# Side-chain edits in a minibinder against a bS18 acetyltransferase

Target, [ribosomal protein bS18]-alanine N-acetyltransferase from Burkholderiales: MNAVVSPSTPPEPGPGPDDARLQRLVLVNAADELRLRDLMDIETASYTHPWTRGNFADSVHNGYLVELLMAGERILGYFVAMKGVGEVHLLNITVAPDQRGQGWSRVMLDALALWSRGEGAQQLWLEVRQSNDRARAIYERYGFQVVGERKRYYPVSWTKREDAIVMSLDLQTPALPAA

Starting binder: VRERFEILDPDTDDVLDVIEIEVPEGLDDFALLASLVLRRVKRFYRSANGELVLRFRYRGRERSVPVPQQ

Folding the sequences together gives this model.
Amino acid sequence: MNAVVSPSTPPEPGPGPDDARLQRLVLVNAADELRLRDLMDIETASYTHPWTRGNFADSVHNGYLVELLMAGERILGYFVAMKGVGEVHLLNITVAPDQRGQGWSRVMLDALALWSRGEGAQQLWLEVRQSNDRARAIYERYGFQVVGERKRYYPVSWTKREDAIVMSLDLQTPALPAA
Amino acid sequence: VRERFEILDPDTDDVLDVIEIEVPEGLDDFALLASLVLRRVKRFYRSANGELVLRFRYRGRERSVPVPQQ
């Protein structure tokens, strides 16, 4: 009795967790300028209303945590976080479109939570568009809870706005186990 | 201490809103003040070039914070 044989070679798998590392963006050399260019390609491909290159540069200048998740020279994702008084605000977390569905958002959230605890923060905060069901599901699965909403927070056009859902993660409670 | 923060039109610097925030005494780190403003701001505004920003002024100092991206 013969076993079932696959007729084709599977595609090469993407990078695993051990291949990835976090690297802070500091914009002090040409290599970082190229990384910012590559980051902007991802941001532009990911959002209807992308951040500008200036928004990332200002975030670095203002001392926010800007982290790239890298495999070799490839950007898998990135996040931007602002430290507050006893808290951290997640401003942007993005996985490259061709790298989605591989757990990279959890890798970045774990790193942010660890850093935030080390900074003495008791909570992480974020806002997410009411319509962004994918991101909300990721945050809820990670352990964020809805704590409020802000009506008409996000402009969509000159005459239309969208509500934000406000979510928080309690850093004094251990993160939920990986599923 | 309750302090007043002016929310500005990103293009004109006209005052669009004023919010009051409880600020810990002696806090003058502007990055931390920006975090307090972000927690209290009612909405973001679009600039003429389409950028979504929070622009605010406090005691004659100004800062822009990009819209939380999600």

The binder's first helix lies against target strands bearing Met82, Glu87 and His89. A binder loop runs alongside the target's Tyr153, and the C-terminal tail reaches between the target's Tyr47, Trp51 and Leu91. All structures and outcomes are computed, not measured, with each edit's effect inferred from a predicted complex. Each mutant is compared with the reference, the best design up to that point.

## The tail and its surroundings

With R63Y/P68V/Q70D, predicted affinity falls sharply. In the reference, the binder's Arg63 is peripheral, while Pro68 contacts target Glu127 and Tyr154, and Gln70 rests on target Val128. The mutant cannot be placed reliably, so its contacts offer no explanation.

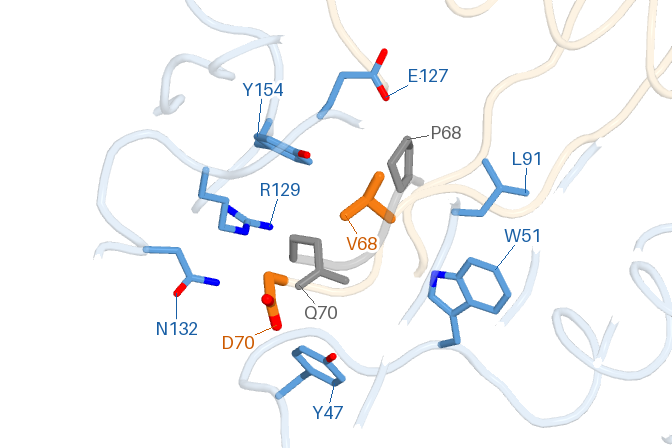
Q70D and P68V laid onto the reference pose near target Glu127, Arg129 and Tyr154, with old side chains gray, new ones orange and target residues blue. Each close-up shows one of several predicted models, with close polar atoms joined by dashes; the description keeps to bonds found in a majority of the models.

What L38Y/E51Q does to modelled binding is weaken it greatly. On the binder's helix, Tyr38 adds contacts with target Met82 and Leu91, but strand residue 51 loses its hydrogen bond to target Asn55. Binder backbone bonds to target Tyr153 and Tyr154 also disappear, which may outweigh the added packing.

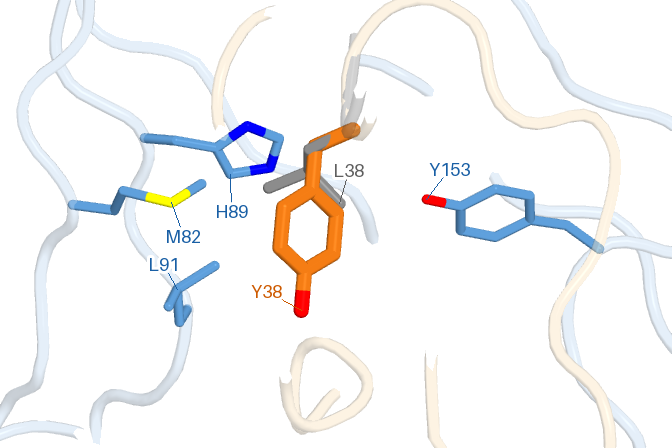
L38Y beside target Met82, His89 and Leu91.

By the model's reckoning, R46Q/Q70E binds far more weakly than the reference. Binder strand residue 46 keeps target Pro155 but loses Trp158, and the terminal Glu70 shifts from target Val128 to Tyr47, Arg129 and Asn132. Either edit could be responsible.

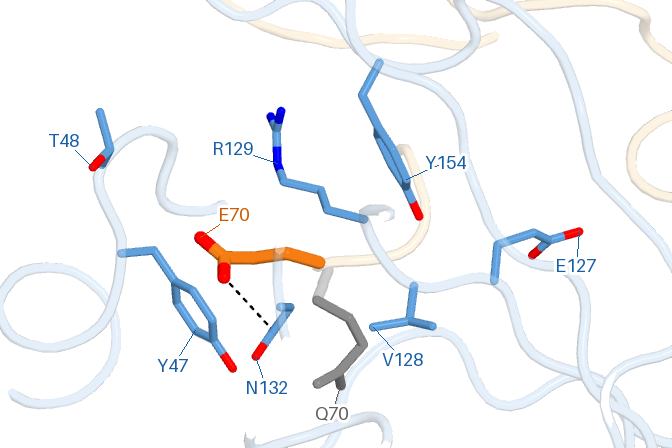
Q70E among target Tyr47, Val128, Arg129 and Asn132.

With A31R/Q69I, predicted affinity falls. The binder's Arg31 reaches target Asn62 from the helix. In the tail, Ile69 keeps much of the glutamine's packing but cannot make its side-chain hydrogen bonds to target Glu43 and the His49 backbone, a likely cost.

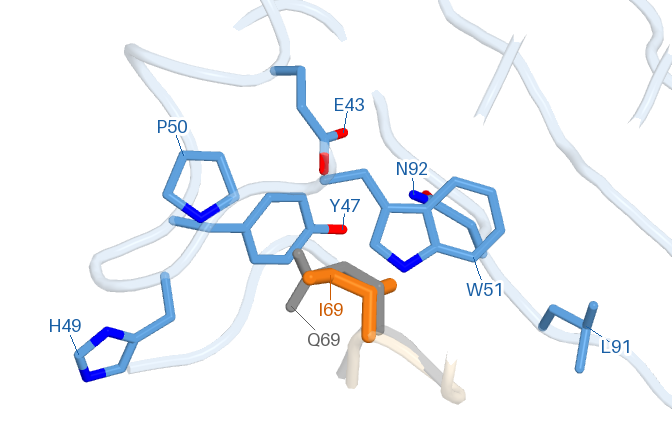
Q69I among target Glu43, Tyr47, His49 and Trp51.

P66L/Q69M is predicted to weaken binding greatly. It replaces the binder proline lying against target Trp51 and Asn55 and removes the amide at position 69. No dependable placement emerges, leaving the cause unresolved.

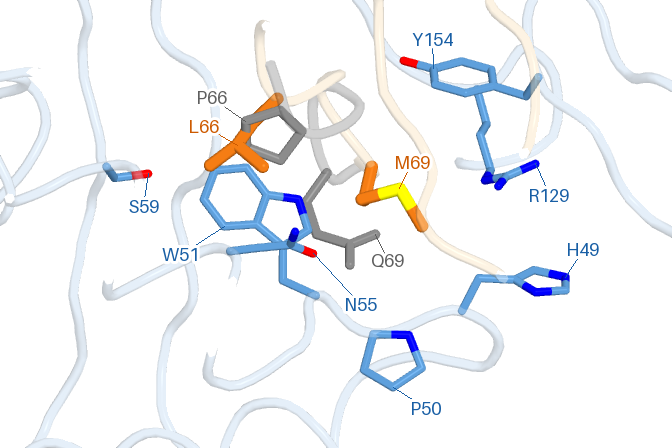
Q69M and P66L near target His49, Trp51 and Asn55.

## The loop at position 44 and the adjoining strand

In the model, F44Y/Q69A is a far weaker binder. The binder's Tyr44 adds hydrogen bonds to target Glu127 and Tyr153. Its Ala69, however, loses the bonds to target Glu43 and His49 and the packing against Tyr47 and Trp51, suggesting that this pocket needs both filling and polar partners.

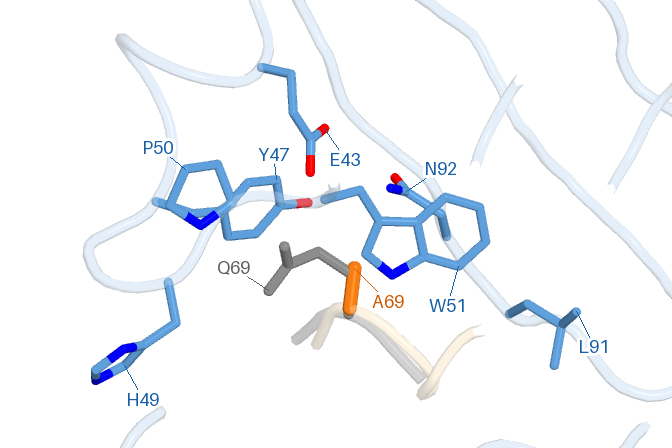
Q69A near target Glu43, Tyr47 and Trp51.

With A31R/F44A, predicted affinity rises, and this mutant becomes the reference. The binder's Arg31 only grazes the target, while Ala44 keeps the backbone hydrogen bonds to target Tyr153 and Arg161, which evidently need no aromatic ring. Binder Arg46 gains a bond to target His49. The contacts do not clearly explain the gain.

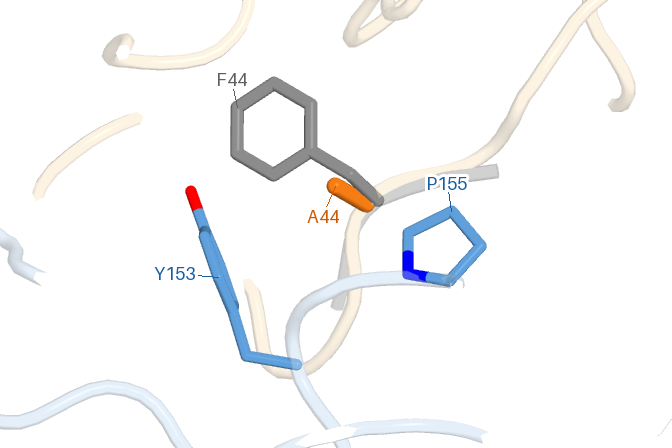
F44A beside target Tyr153 and Pro155.

R46F/S64R leaves expected binding about as it is, and neither edit is kept. The binder's Phe46 trades hydrogen bonds for broad contact with target His49 and the stretch from Pro155 to Trp158, perhaps an even exchange. Binder position 64 makes no lasting contact as either residue.

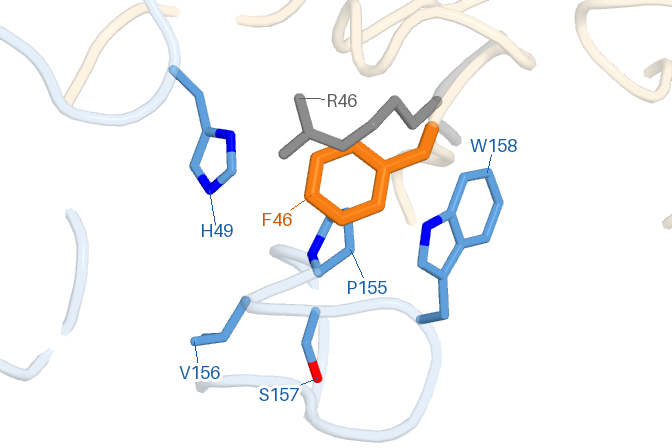
R46F against target His49 and Pro155 through Trp158.

## The helix and neighbouring positions

By the model's reckoning, L38Y/V65L binds more strongly, and it becomes the reference. The binder's Tyr38 extends the leucine's contacts with target Met82 and His89 to Leu91, while strand residue 65 leaves Met82. Unlike in L38Y/E51Q, no backbone bond to target Tyr153 is lost, so the tyrosine's effect seems to depend on its context.

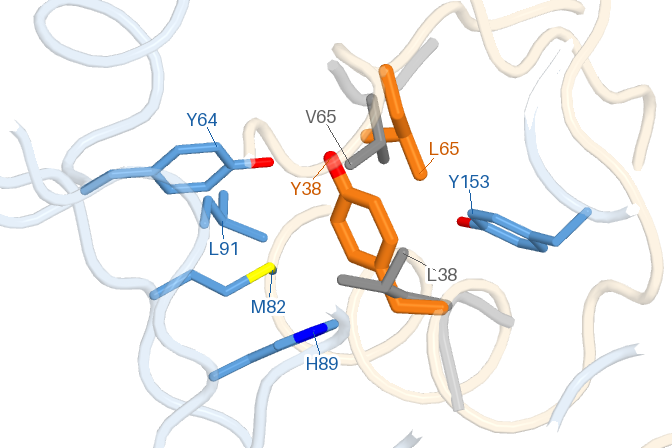
L38Y and V65L near target Tyr64, Met82, His89 and Leu91.

With S35K/R40E/A44V, predicted affinity falls. On the binder's helix, Lys35 replaces a hydrogen bond to target Glu87 with a salt bridge, and position 40 loses a faint contact with target Arg150. Binder Val44 adds packing against target Tyr153 and Tyr154. These apparent gains leave the decline unexplained.

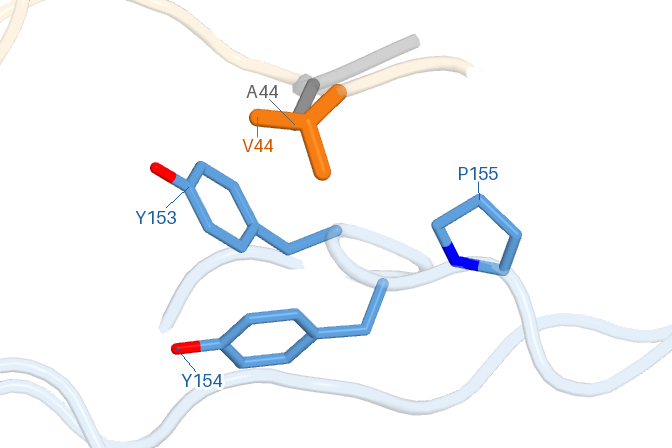
A44V beside target Tyr153, Tyr154 and Pro155.

Y45L/R46E greatly weakens modelled binding. Binder position 45 has little contact to lose, but Glu46 gives up the arginine's hydrogen bonds to target His49 and the Val156 backbone and scarcely reaches Pro155. The shorter, acidic side chain may fail to span this surface.

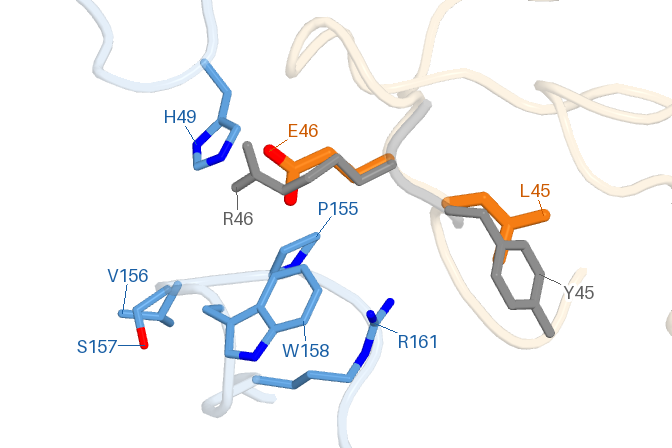
R46E and Y45L near target His49, Pro155 and Val156.

In the model, R31L/Y38L/L54T binds about as well as the reference, which stays in place. The binder's Leu38 loses target His89 and Leu91, while Leu31 adds target Tyr64, possibly compensating. Strand residue 54 loses only a marginal contact with target Tyr153.

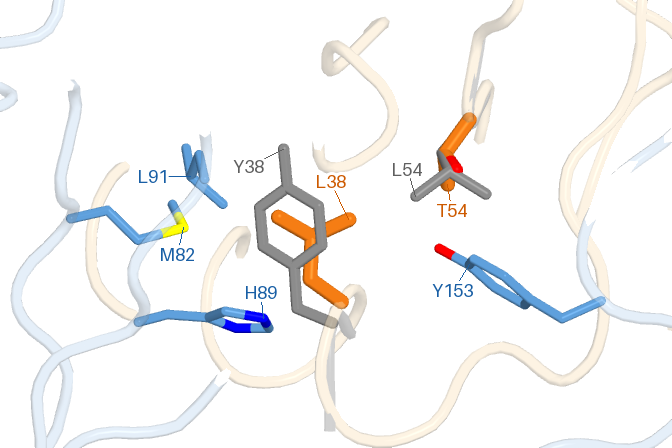
Y38L and L54T near target Met82, His89, Leu91 and Tyr153.

## The strands and the flanks of the site

With E51Q/S64R/V67A, predicted affinity rises, and all three edits pass into the reference. The binder's Gln51 hydrogen-bonds to target Asp58 and the Gly54 backbone, and Arg64 forms a salt bridge with the same aspartate. Binder Ala67 loses target Tyr154 but keeps its backbone bond to Trp51. Removing an acid and adding a base plausibly suits Asp58, although neither E51Q nor S64R engaged it in earlier combinations.

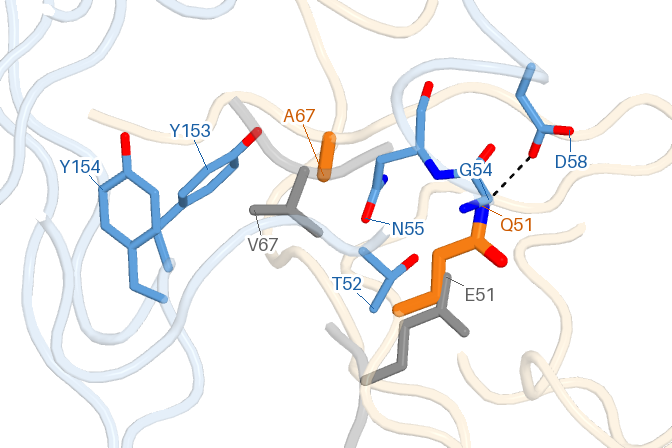
E51Q and V67A near target Gly54, Asn55, Asp58 and Tyr154.

R31A/A34L/N49Q is predicted to weaken binding greatly. Binder positions 31, 34 and 49 are all peripheral, and Ala31 even removes a positive charge near target Lys83. However, binder Phe30 loses target Asn62 and Tyr64, and Ser35 loses its bond to target His89, so the helix may sit less well.

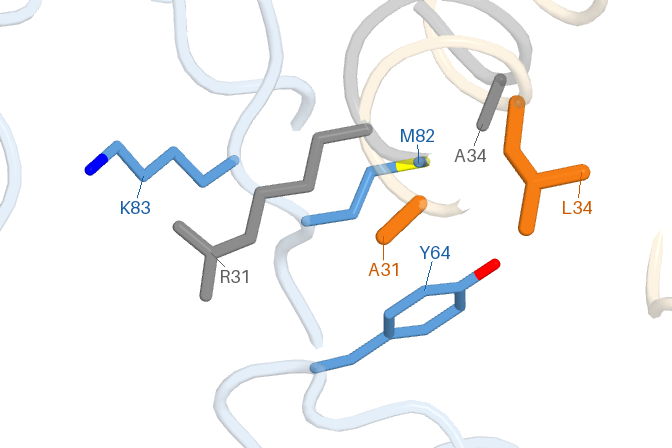
R31A and A34L near target Tyr64, Met82 and Lys83.

By the model's reckoning, Y45R/R46H binds far more weakly. The binder's Arg45 finds no stable partner, and His46 still touches target His49 and Pro155 but loses the hydrogen bond to the Pro155 backbone. Several helix contacts with target Tyr64 and His89 also vanish, so the cost may be spread across the interface.

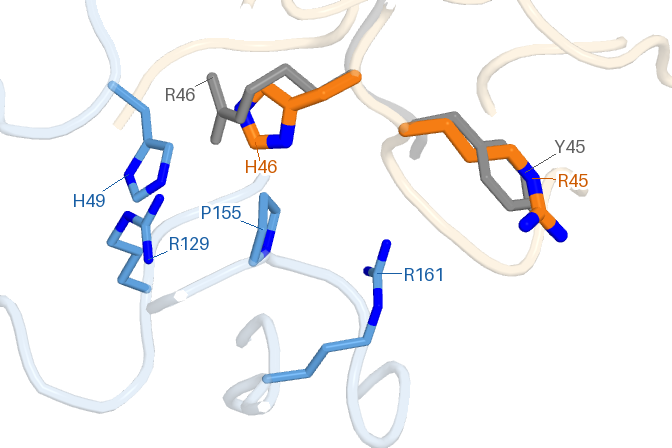
R46H and Y45R near target His49, Pro155 and Arg161.

## The interface as a whole

The best design carries A31R/L38Y/F44A/E51Q/S64R/V65L/V67A. It is predicted to bind far better than the starting binder, with a confidently modelled interface.

Final binder: VRERFEILDPDTDDVLDVIEIEVPEGLDDFRLLASLVYRRVKRAYRSANGQLVLRFRYRGRERRLPAPQQ

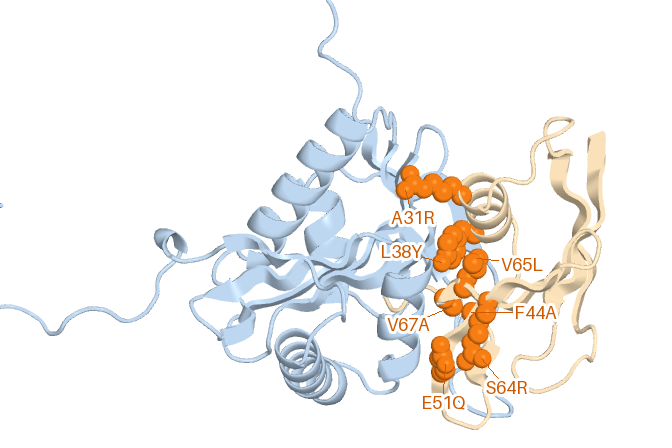
The final complex, with the target pale blue, the binder pale orange and side chains that differ from the start as orange spheres.

Because every mutant combines edits, preferences at single positions remain inferences. In the binder's tail, the predictions favor Gln69, which packs against target Tyr47 and Trp51 while hydrogen-bonding to Glu43 and His49. They also favor keeping Pro66, Pro68 and Gln70. Mutants with a nonpolar residue at 69 or an acid at 70 all fare worse.

In the binder's loop, alanine at 44 suffices for backbone pairing with target Tyr153. Position 46 appears to need reach or broad packing across target His49 and Pro155: arginine or phenylalanine serves, whereas mutants with glutamine, glutamate or histidine do poorly.

On the binder's helix, the predictions favor Ser35 and Arg39 facing target Glu87 and His89, and a large hydrophobic or aromatic residue at 38 against target Met82. On the strands, they favor neutral, polar Gln51 and basic Arg64 around target Asp58, together with Ala67 in the tail. They disfavor adding side-chain contacts at the expense of the existing hydrogen bonds in the loop and tail.